# Reading a nanobody's interface with a SnoaL-like protein

The starting design is a nanobody that sets its three CDR loops against a strand and a neighbouring helix of its target, a SnoaL-like domain-containing protein from Corynebacterium.

Target sequence: MTDCQKNPALTSVFRIRDAINSRNLTGLEELFTEDFLDLTDPSGSPRGVEGYMKTLEHFARTLGMHVEEEAIIETPDRIIARVTEHGKGVASIHGEEAAGRPYTIDAVHIFHTRGDLIAAHWGLRNSLDMLVQLGLVEPPRGRK

Starting nanobody: EVQLVESGGGLVQAGGSLRLSCVASGIDFSTHRVAWYRQPPGNERDWVATIILDRTDYADSVKGRFTVSRDNAKNTLYLQMNSLEPEDTATYYCWDGFLKIWGQGTLVTVSS

Co-folded model of the target and the binder:
């Protein structure tokens, strides 16, 4: 029988979560391979470390995000984290007051790993639900 | 049926120790965030300790006295409580963060 698989990059994944939650992203670039790609955004070319760091800054500061891992699955070259993301919005968009409005959503993040480093990221978030909770879009017709 | 069942509560003198267990049935929770909460009499449910994989975290009021652990082969979460104080008196609950379910609780009473 195979034993529990462990991935040496797990500590790096926890450091990303801790950095978002503490609003301190200093030094996170060292967690990624030189050829790292964030594969999340379908509308353009995949972004490297610099682009992903901007996304993390957006999570931490603009969305005031706090991340709790609810389940983590490890394989030799993948880490899958199912998370709860919650916080309060801190900005107005299109003249709507979003600051101070709470949100709680589920997300899945998949990290491709190479040794103790992260080589790629893909994430899926319930973004429509978050925007509705922040008051930035109206619920789909037929909802109460 | 998926259930969490706590056990190991009881009456203990201040300064004593107690070990709580939470057995999960109906699902393997080895990859889940699982946690202990407690509800003191007449008060709200407060977070105590969390474990996910090998990472643990504790409320400030219990750091150094309580240890959360788990045995994945037995599908069981543990809380080792040492140096108990009367303020630790509460019903202790097991929580699975992925399934978002609670156990029924086990009462711990710490006498002075």
């Amino acid at each position: 029988m195979t034993d529990c698989q462990k991935n040496p990059a797990l500590t790096s994944v926890f450091r990303i979560r801790d950095a978002i939650n503490s609003r301190n992203l200093t030094g996170l670039e060292e967690l990624f391979t030189e050829d790292f790609l964030d594969l999340t955004d379908p509308s353009g070319s995949p972004r490297g470390v610099e682009g992903y760091m901007k996304t993390l800054e957006h999570f931490a500061r603009t969305l005031g995000m706090h991340v709790e891992e609810e389940a983590i699955i490890e394989t030799p070259d993948r880490i899958i984290a199912r998370v709860t993301e919650h916080g309060k919005g801190v900005a107005s968009i299109h003249g709507e007051e979003a600051a101070g409005r709470p949100y709680t959503i589920d997300a899945v993040h998949i990290f491709h790993t190479r040794g103790d480093l992260i080589a790629a990221h893909w994430g899926l978030r319930n973004s429509l639900d978050m925007l509705v909770q922040l008051g930035l879009v109206e619920p789909p017709r037929g909802r109460k | 049926e998926v259930q969490l069942v706590e056990s190991g509560g009881g009456l203990v003198q201040a300064g004593g120790s107690l070990r709580l267990s939470c057995v999960a049935s109906g699902i393997d929770f080895s990859t889940h965030r699982v946690a202990w909460y407690r509800q003191p009499p007449g008060n709200e449910r407060d977070w105590v300790a969390t474990i996910i994989l090998d990472r643990t975290d504790y409320a400030d009021s219990v750091k150094g006295r309580f240890t959360v652990s788990r045995d994945n082969a037995k599908n069981t979460l543990y809380l080792q409580m040492n140096s108990l104080e009367p303020e630790d008196t509460a019903t202790y609950y097991c929580w699975d963060g992925f399934l978002k379910i609670w156990g029924q609780g086990t009462l711990v009473t710490v006498s002075s």

Numbering runs sequentially along each chain and follows no antibody scheme. In CDR1, T31 and R33 form backbone hydrogen bonds with the target's I72 and E70, and R33 adds a salt bridge to target E68. In CDR2, I52 and L53 lie between the strand and the helix, while D54 and R55 pair with the target's K6 and D18. From CDR3, F98 rests against target E70, A71 and R82.

Every structure here is computed, and every outcome comes from comparing predicted interfaces rather than from measurement. Each round makes one change to the baseline, the best design so far.

## Round 1: H32T

H32T would impair predicted recognition of the target. True? Yes, the design fares worse, and H32 stays.

In CDR1, H32 only grazes the target's E70 and A71, yet with threonine the nanobody cannot be placed reliably. Such light contacts do not explain the loss, though histidine may help shape the loop.

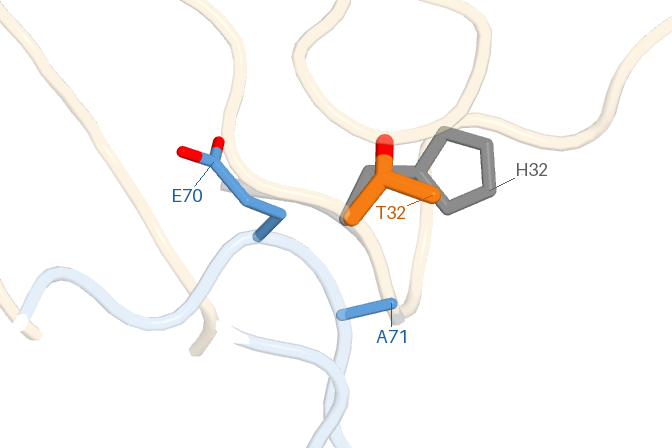
H32T beside target E70 and A71, with the old side chain in gray, the new one in orange and target residues in blue. Throughout, dashed lines are the polar contacts of just the one model drawn; a bond that most other predictions lack is treated as absent in the text.

## Round 2: F98P

How does F98P change predicted affinity for the target? It raises it, and the change enters the baseline.

Phenylalanine lies against the target's E70, A71 and R82. Proline keeps the E70 contact, gives up A71 and forms a hydrogen bond from its backbone to R82. Its ring restricts backbone motion, which may hold CDR3 in a shape suited to that bond.

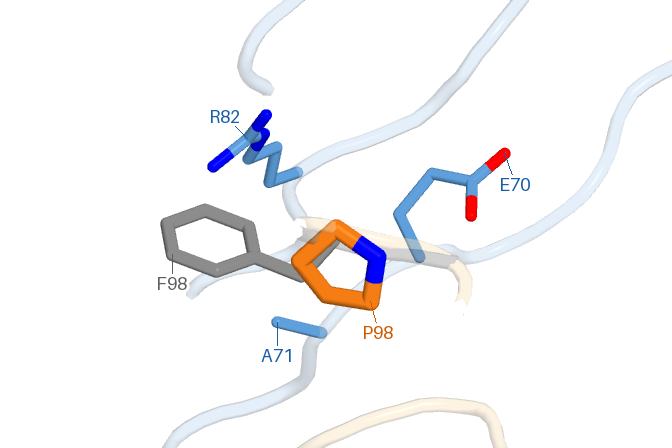
F98P with target E70, A71 and R82.

## Round 3: I52R

Does I52R favour modelled binding or disfavour it? It strongly disfavours it, so isoleucine remains.

I52 of CDR2 touches F14 on the target's helix and E69, A71 and I72 on its strand. With arginine, no dependable arrangement of the complex emerges. Although acidic residues are nearby, a long, charged side chain probably fits poorly in this largely nonpolar spot.

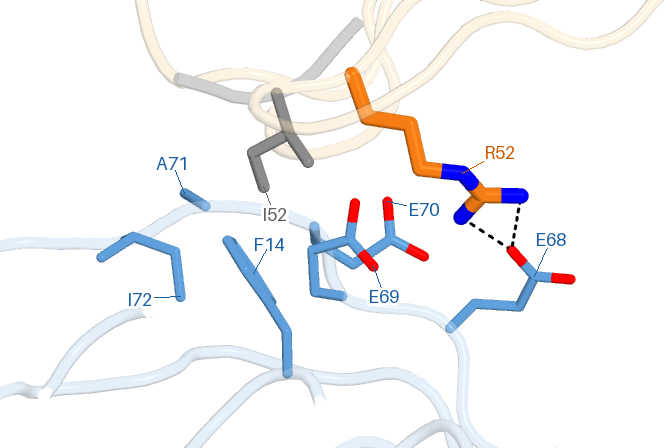
I52R among target F14 and the stretch from E68 to I72.

## Round 4: R55M

Suppose someone says R55M would weaken predicted recognition. Does the claim hold? It does, and the baseline keeps R55.

This CDR2 arginine leans on the target's F14 and forms a salt bridge with D18, despite the positive R17 close by. Methionine merely brushes R17. Removing the repulsion apparently does not make up for losing the other two contacts.

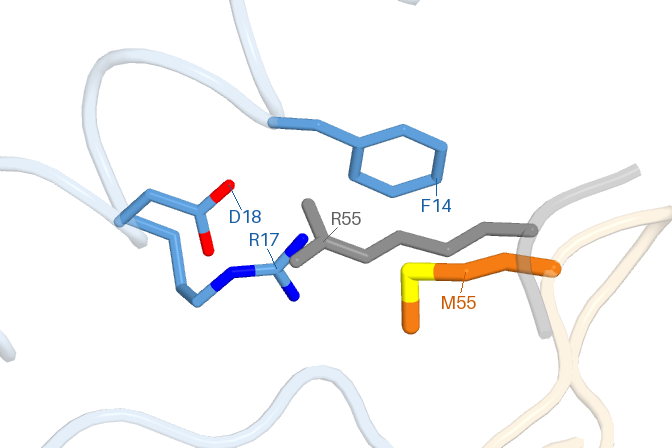
R55M near target F14, R17 and D18.

## Round 5: P98T

What does P98T do to expected affinity? It lowers it sharply, and proline stays.

P98 supplies packing against target E70 and a backbone hydrogen bond to target R82, whereas the threonine variant has no trustworthy placement. Threonine lacks proline's ring, so the result fits the idea that CDR3 benefits from a constrained backbone.

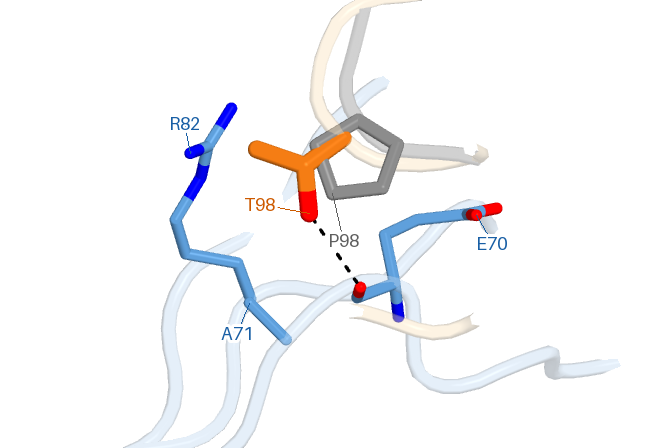
P98T with target E70, A71 and R82.

## Round 6: T31N

Is T31N predicted to help binding or hinder it? It helps, and N31 is carried forward.

T31 in CDR1 pairs its backbone with that of target I72 and touches both I72 and I73. Asparagine loses the I73 contact but keeps the rest, and adds a second hydrogen bond to the I72 backbone. Its amide seems well suited to the exposed backbone of a strand.

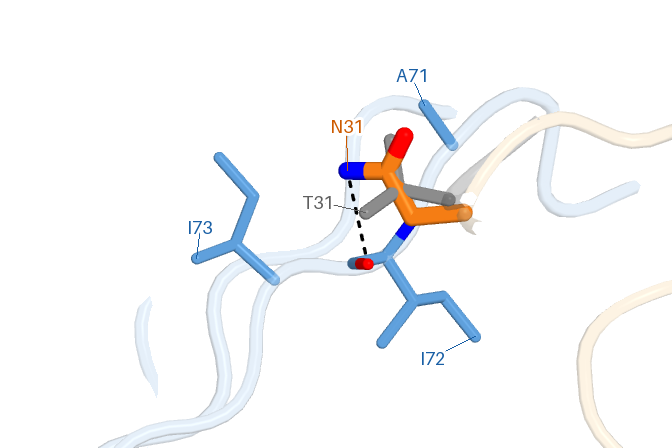
T31N alongside target A71, I72 and I73.

## Round 7: D54R

D54R would impair predicted recognition of the target. True? Not true: it improves greatly, and R54 joins the baseline.

By this stage, D54 in CDR2 no longer holds its initial salt bridge to target K6 and has no consistent partner. Arginine lies against K6 and forms a salt bridge with the target's E74. The likely gain comes from replacing a negative charge near an acidic strand with a positive one long enough to reach it.

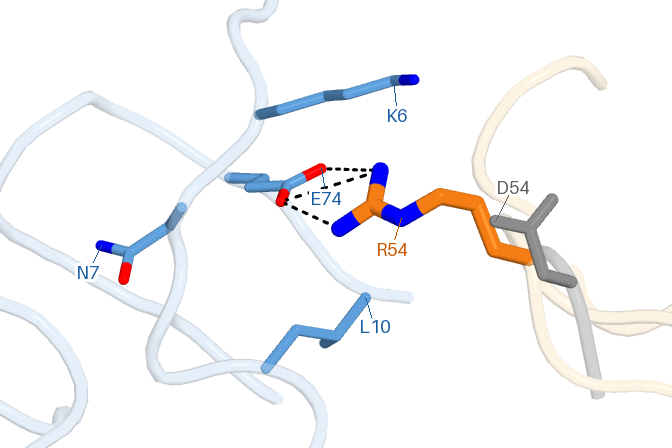
D54R among target K6, N7, L10 and E74.

## Round 8: L53F

How does L53F change computed affinity? It lowers it by a wide margin, so leucine is kept.

In CDR2, L53 nestles against the target's L10, I72 and E74, and phenylalanine touches the same residues. The contacts alone therefore do not explain the drop. One possibility is that a broad, rigid ring fits this space less comfortably than leucine does.

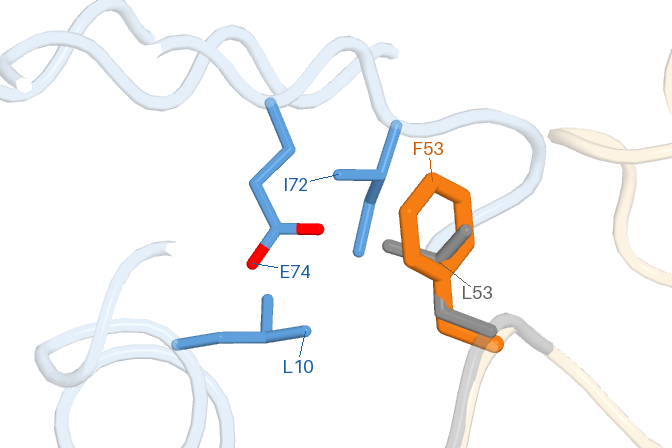
L53F against target L10, I72 and E74.

## Round 9: R55H

Does R55H favour predicted binding or disfavour it? It disfavours it, and the baseline is unchanged.

Histidine preserves arginine's contact with target F14 and avoids the like-charge pairing with R17, but the salt bridge to D18 disappears. Shorter and mostly uncharged, histidine is probably a poor substitute as a partner for that aspartate.

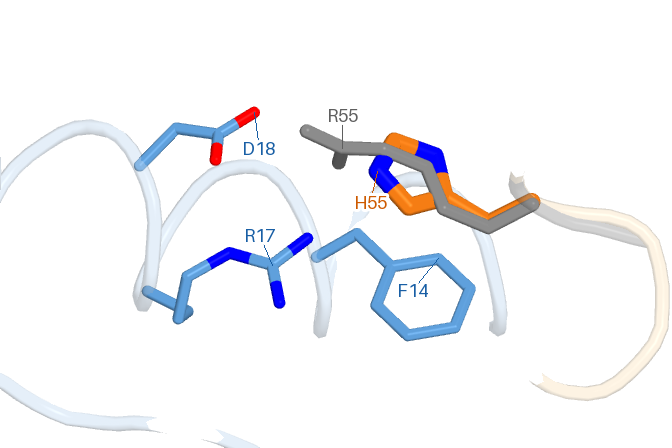
R55H near target F14, R17 and D18.

## Round 10: R55Y

Consider the claim that R55Y would impair modelled recognition. Is it true? It is, and arginine stays.

Tyrosine spreads over the target's L10, T11 and F14 but makes no bridge to D18. Elsewhere, the nanobody's K100 gains a salt bridge with target E70, while I52 loses target F14 and A71, and L53 loses target L10. The ring seems to gain its contacts at its neighbours' expense. The missing D18 bridge, shared with methionine and histidine, is a plausible common cause.

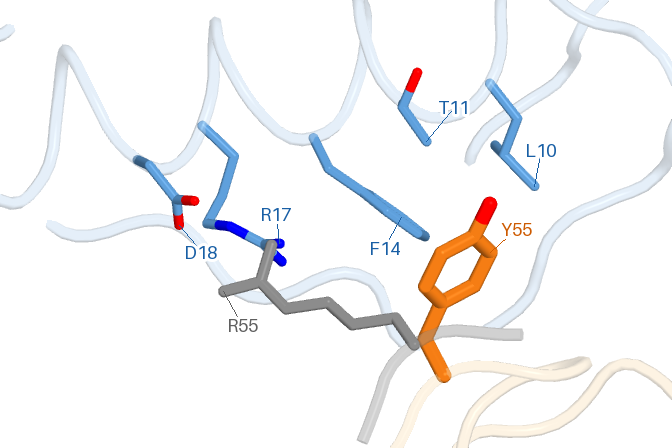
R55Y with target L10, T11, F14, R17 and D18.

## Round 11: P98N

Which way does P98N move predicted affinity? Steeply down, so P98 remains.

Asparagine touches target E70 and A71 and forms a hydrogen bond to R82, in place of the one from proline's backbone. These contacts look reasonable and do not account for so large a loss. As with threonine, the shape of CDR3 may be what suffers.

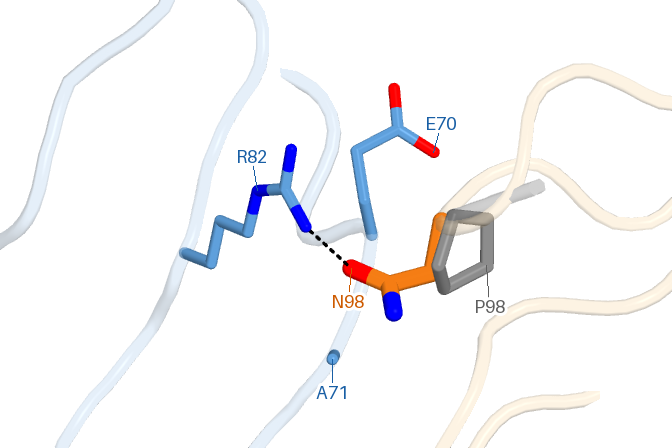
P98N with target E70, A71 and R82.

## Round 12: L53Y

Is L53Y expected to help binding or hinder it? It hinders it severely, and the change is dropped.

Tyrosine retains leucine's contacts with target L10, I72 and E74 and even adds a hydrogen bond to the I72 backbone. Both aromatic replacements keep the same partners and fare much worse, which suggests a problem of size or shape that an extra bond cannot offset.

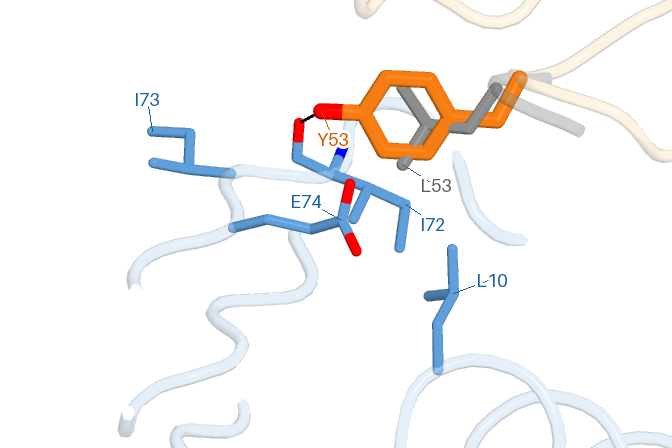
L53Y against target L10, I72, I73 and E74.

## Round 13: R54Y

R54Y would weaken computed recognition of the target. True or false? True, and the baseline keeps R54.

Arginine contacts the target's K6 and E74. Tyrosine instead lies on the helix at L10 and F14 and forms a hydrogen bond to T11. These new contacts appear to be worth less than the salt bridge to the strand.

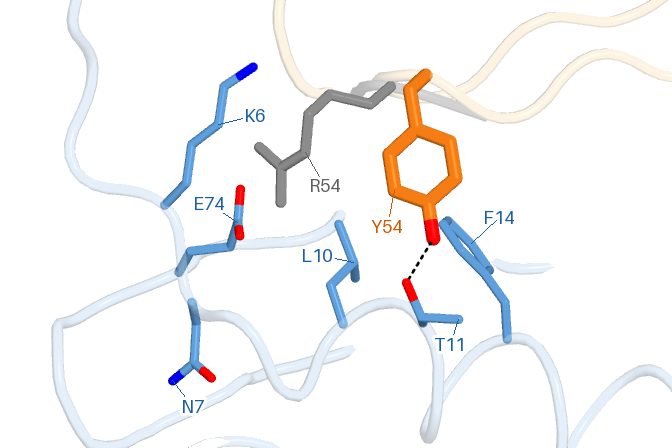
R54Y among target K6, N7, L10, T11, F14 and E74.

## Round 14: I52P

How does I52P change expected affinity? It lowers it greatly, so I52 stays.

Isoleucine spans target F14, E69, A71 and I72, while the proline variant's position on the target is uncertain. Proline offers less side chain to fill that space and may distort the start of CDR2. A constraint that suits one loop need not suit another.

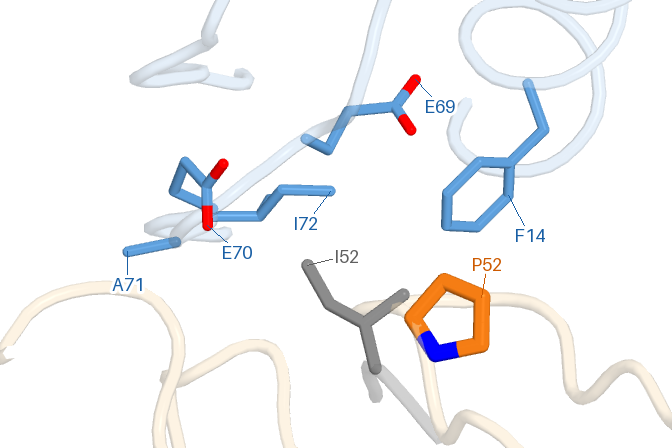
I52P, laid onto the earlier design's pose, with target F14 and E69 through I72.

## Round 15: R54E

Does R54E favour modelled binding or disfavour it? It heavily disfavours it, and arginine is retained.

Glutamate forms a salt bridge with target K6, replacing arginine's bridge to target E74. The two pairings are apparently unequal, perhaps because glutamate also brings negative charge near E74. That reading fits the whole series: both acidic residues fall far behind arginine, and neutral tyrosine less so.

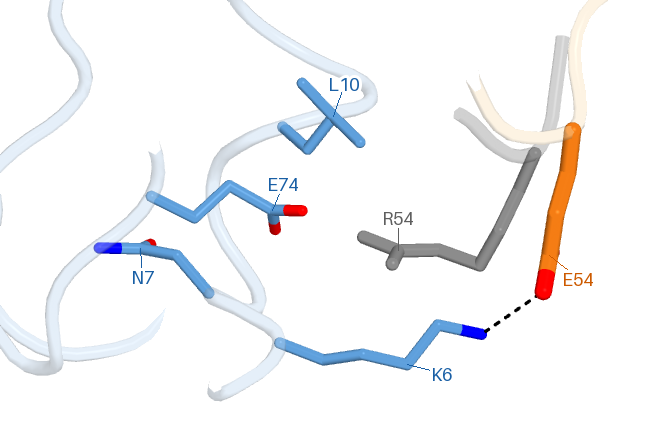
R54E among target K6, N7, L10 and E74.

## Round 16: I52Y

Suppose I52Y is said to impair predicted recognition. Is that so? Yes, and markedly, so the baseline stands.

Tyrosine might seem a natural partner for target F14, but isoleucine's contacts with helix and strand give way to a complex that cannot be modelled with confidence. Taken with arginine and proline, this suggests that the site needs something close to isoleucine's size and shape.

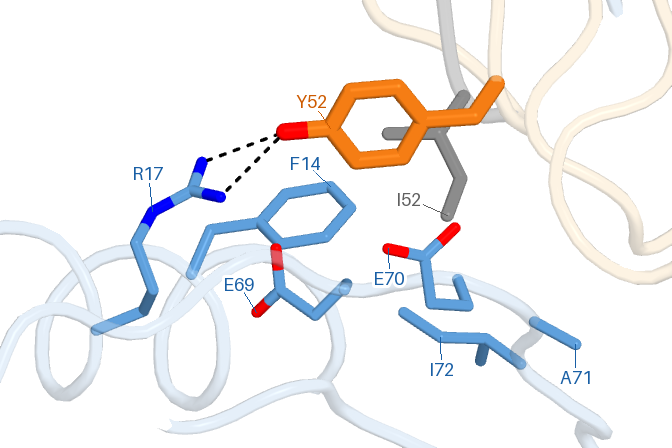
I52Y with target F14, R17 and E69 through I72.

## The final design and what this target wants

The best design carries T31N+D54R+F98P. Its predicted interface is confident and ranks far above that of the starting nanobody.

Final sequence: EVQLVESGGGLVQAGGSLRLSCVASGIDFSNHRVAWYRQPPGNERDWVATIILRRTDYADSVKGRFTVSRDNAKNTLYLQMNSLEPEDTATYYCWDGPLKIWGQGTLVTVSS

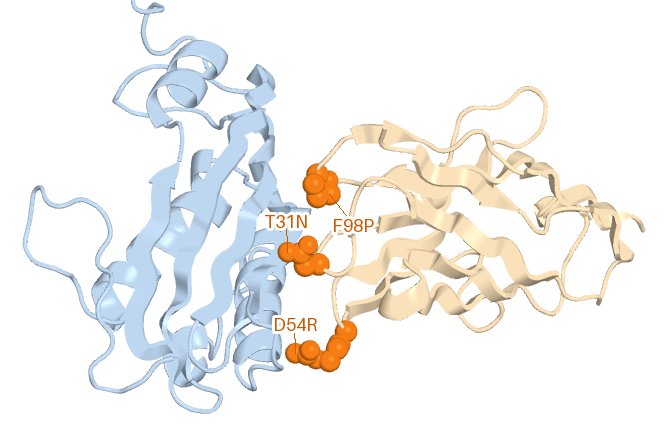
The whole final complex, with the target in pale blue, the nanobody in pale orange and the side chains that differ from the start as orange spheres.

The predictions favour a binder that follows the target's acidic strand with hydrogen bonds. Asparagine at binder position 31 bonds twice to the backbone of target I72. The binder's R33, never varied, ends with both a backbone bond and a salt bridge to target E70. Between them, histidine is preferred to threonine at 32, despite its light contact.

Between the target's strand and helix, the predictions favour branched, nonpolar side chains: isoleucine at binder position 52 and leucine at 53. Aromatic rings at either position are very costly, as are arginine and proline at 52.

Beside this pair, arginines at 54 and 55 reach the target's E74 and D18. Every neutral replacement tried does worse, even when it makes new contacts, and negative charge at 54 is especially to be avoided. At binder position 98, the predictions favour proline, with its backbone bonded to target R82, over phenylalanine and by a wide margin over the small polar threonine and asparagine.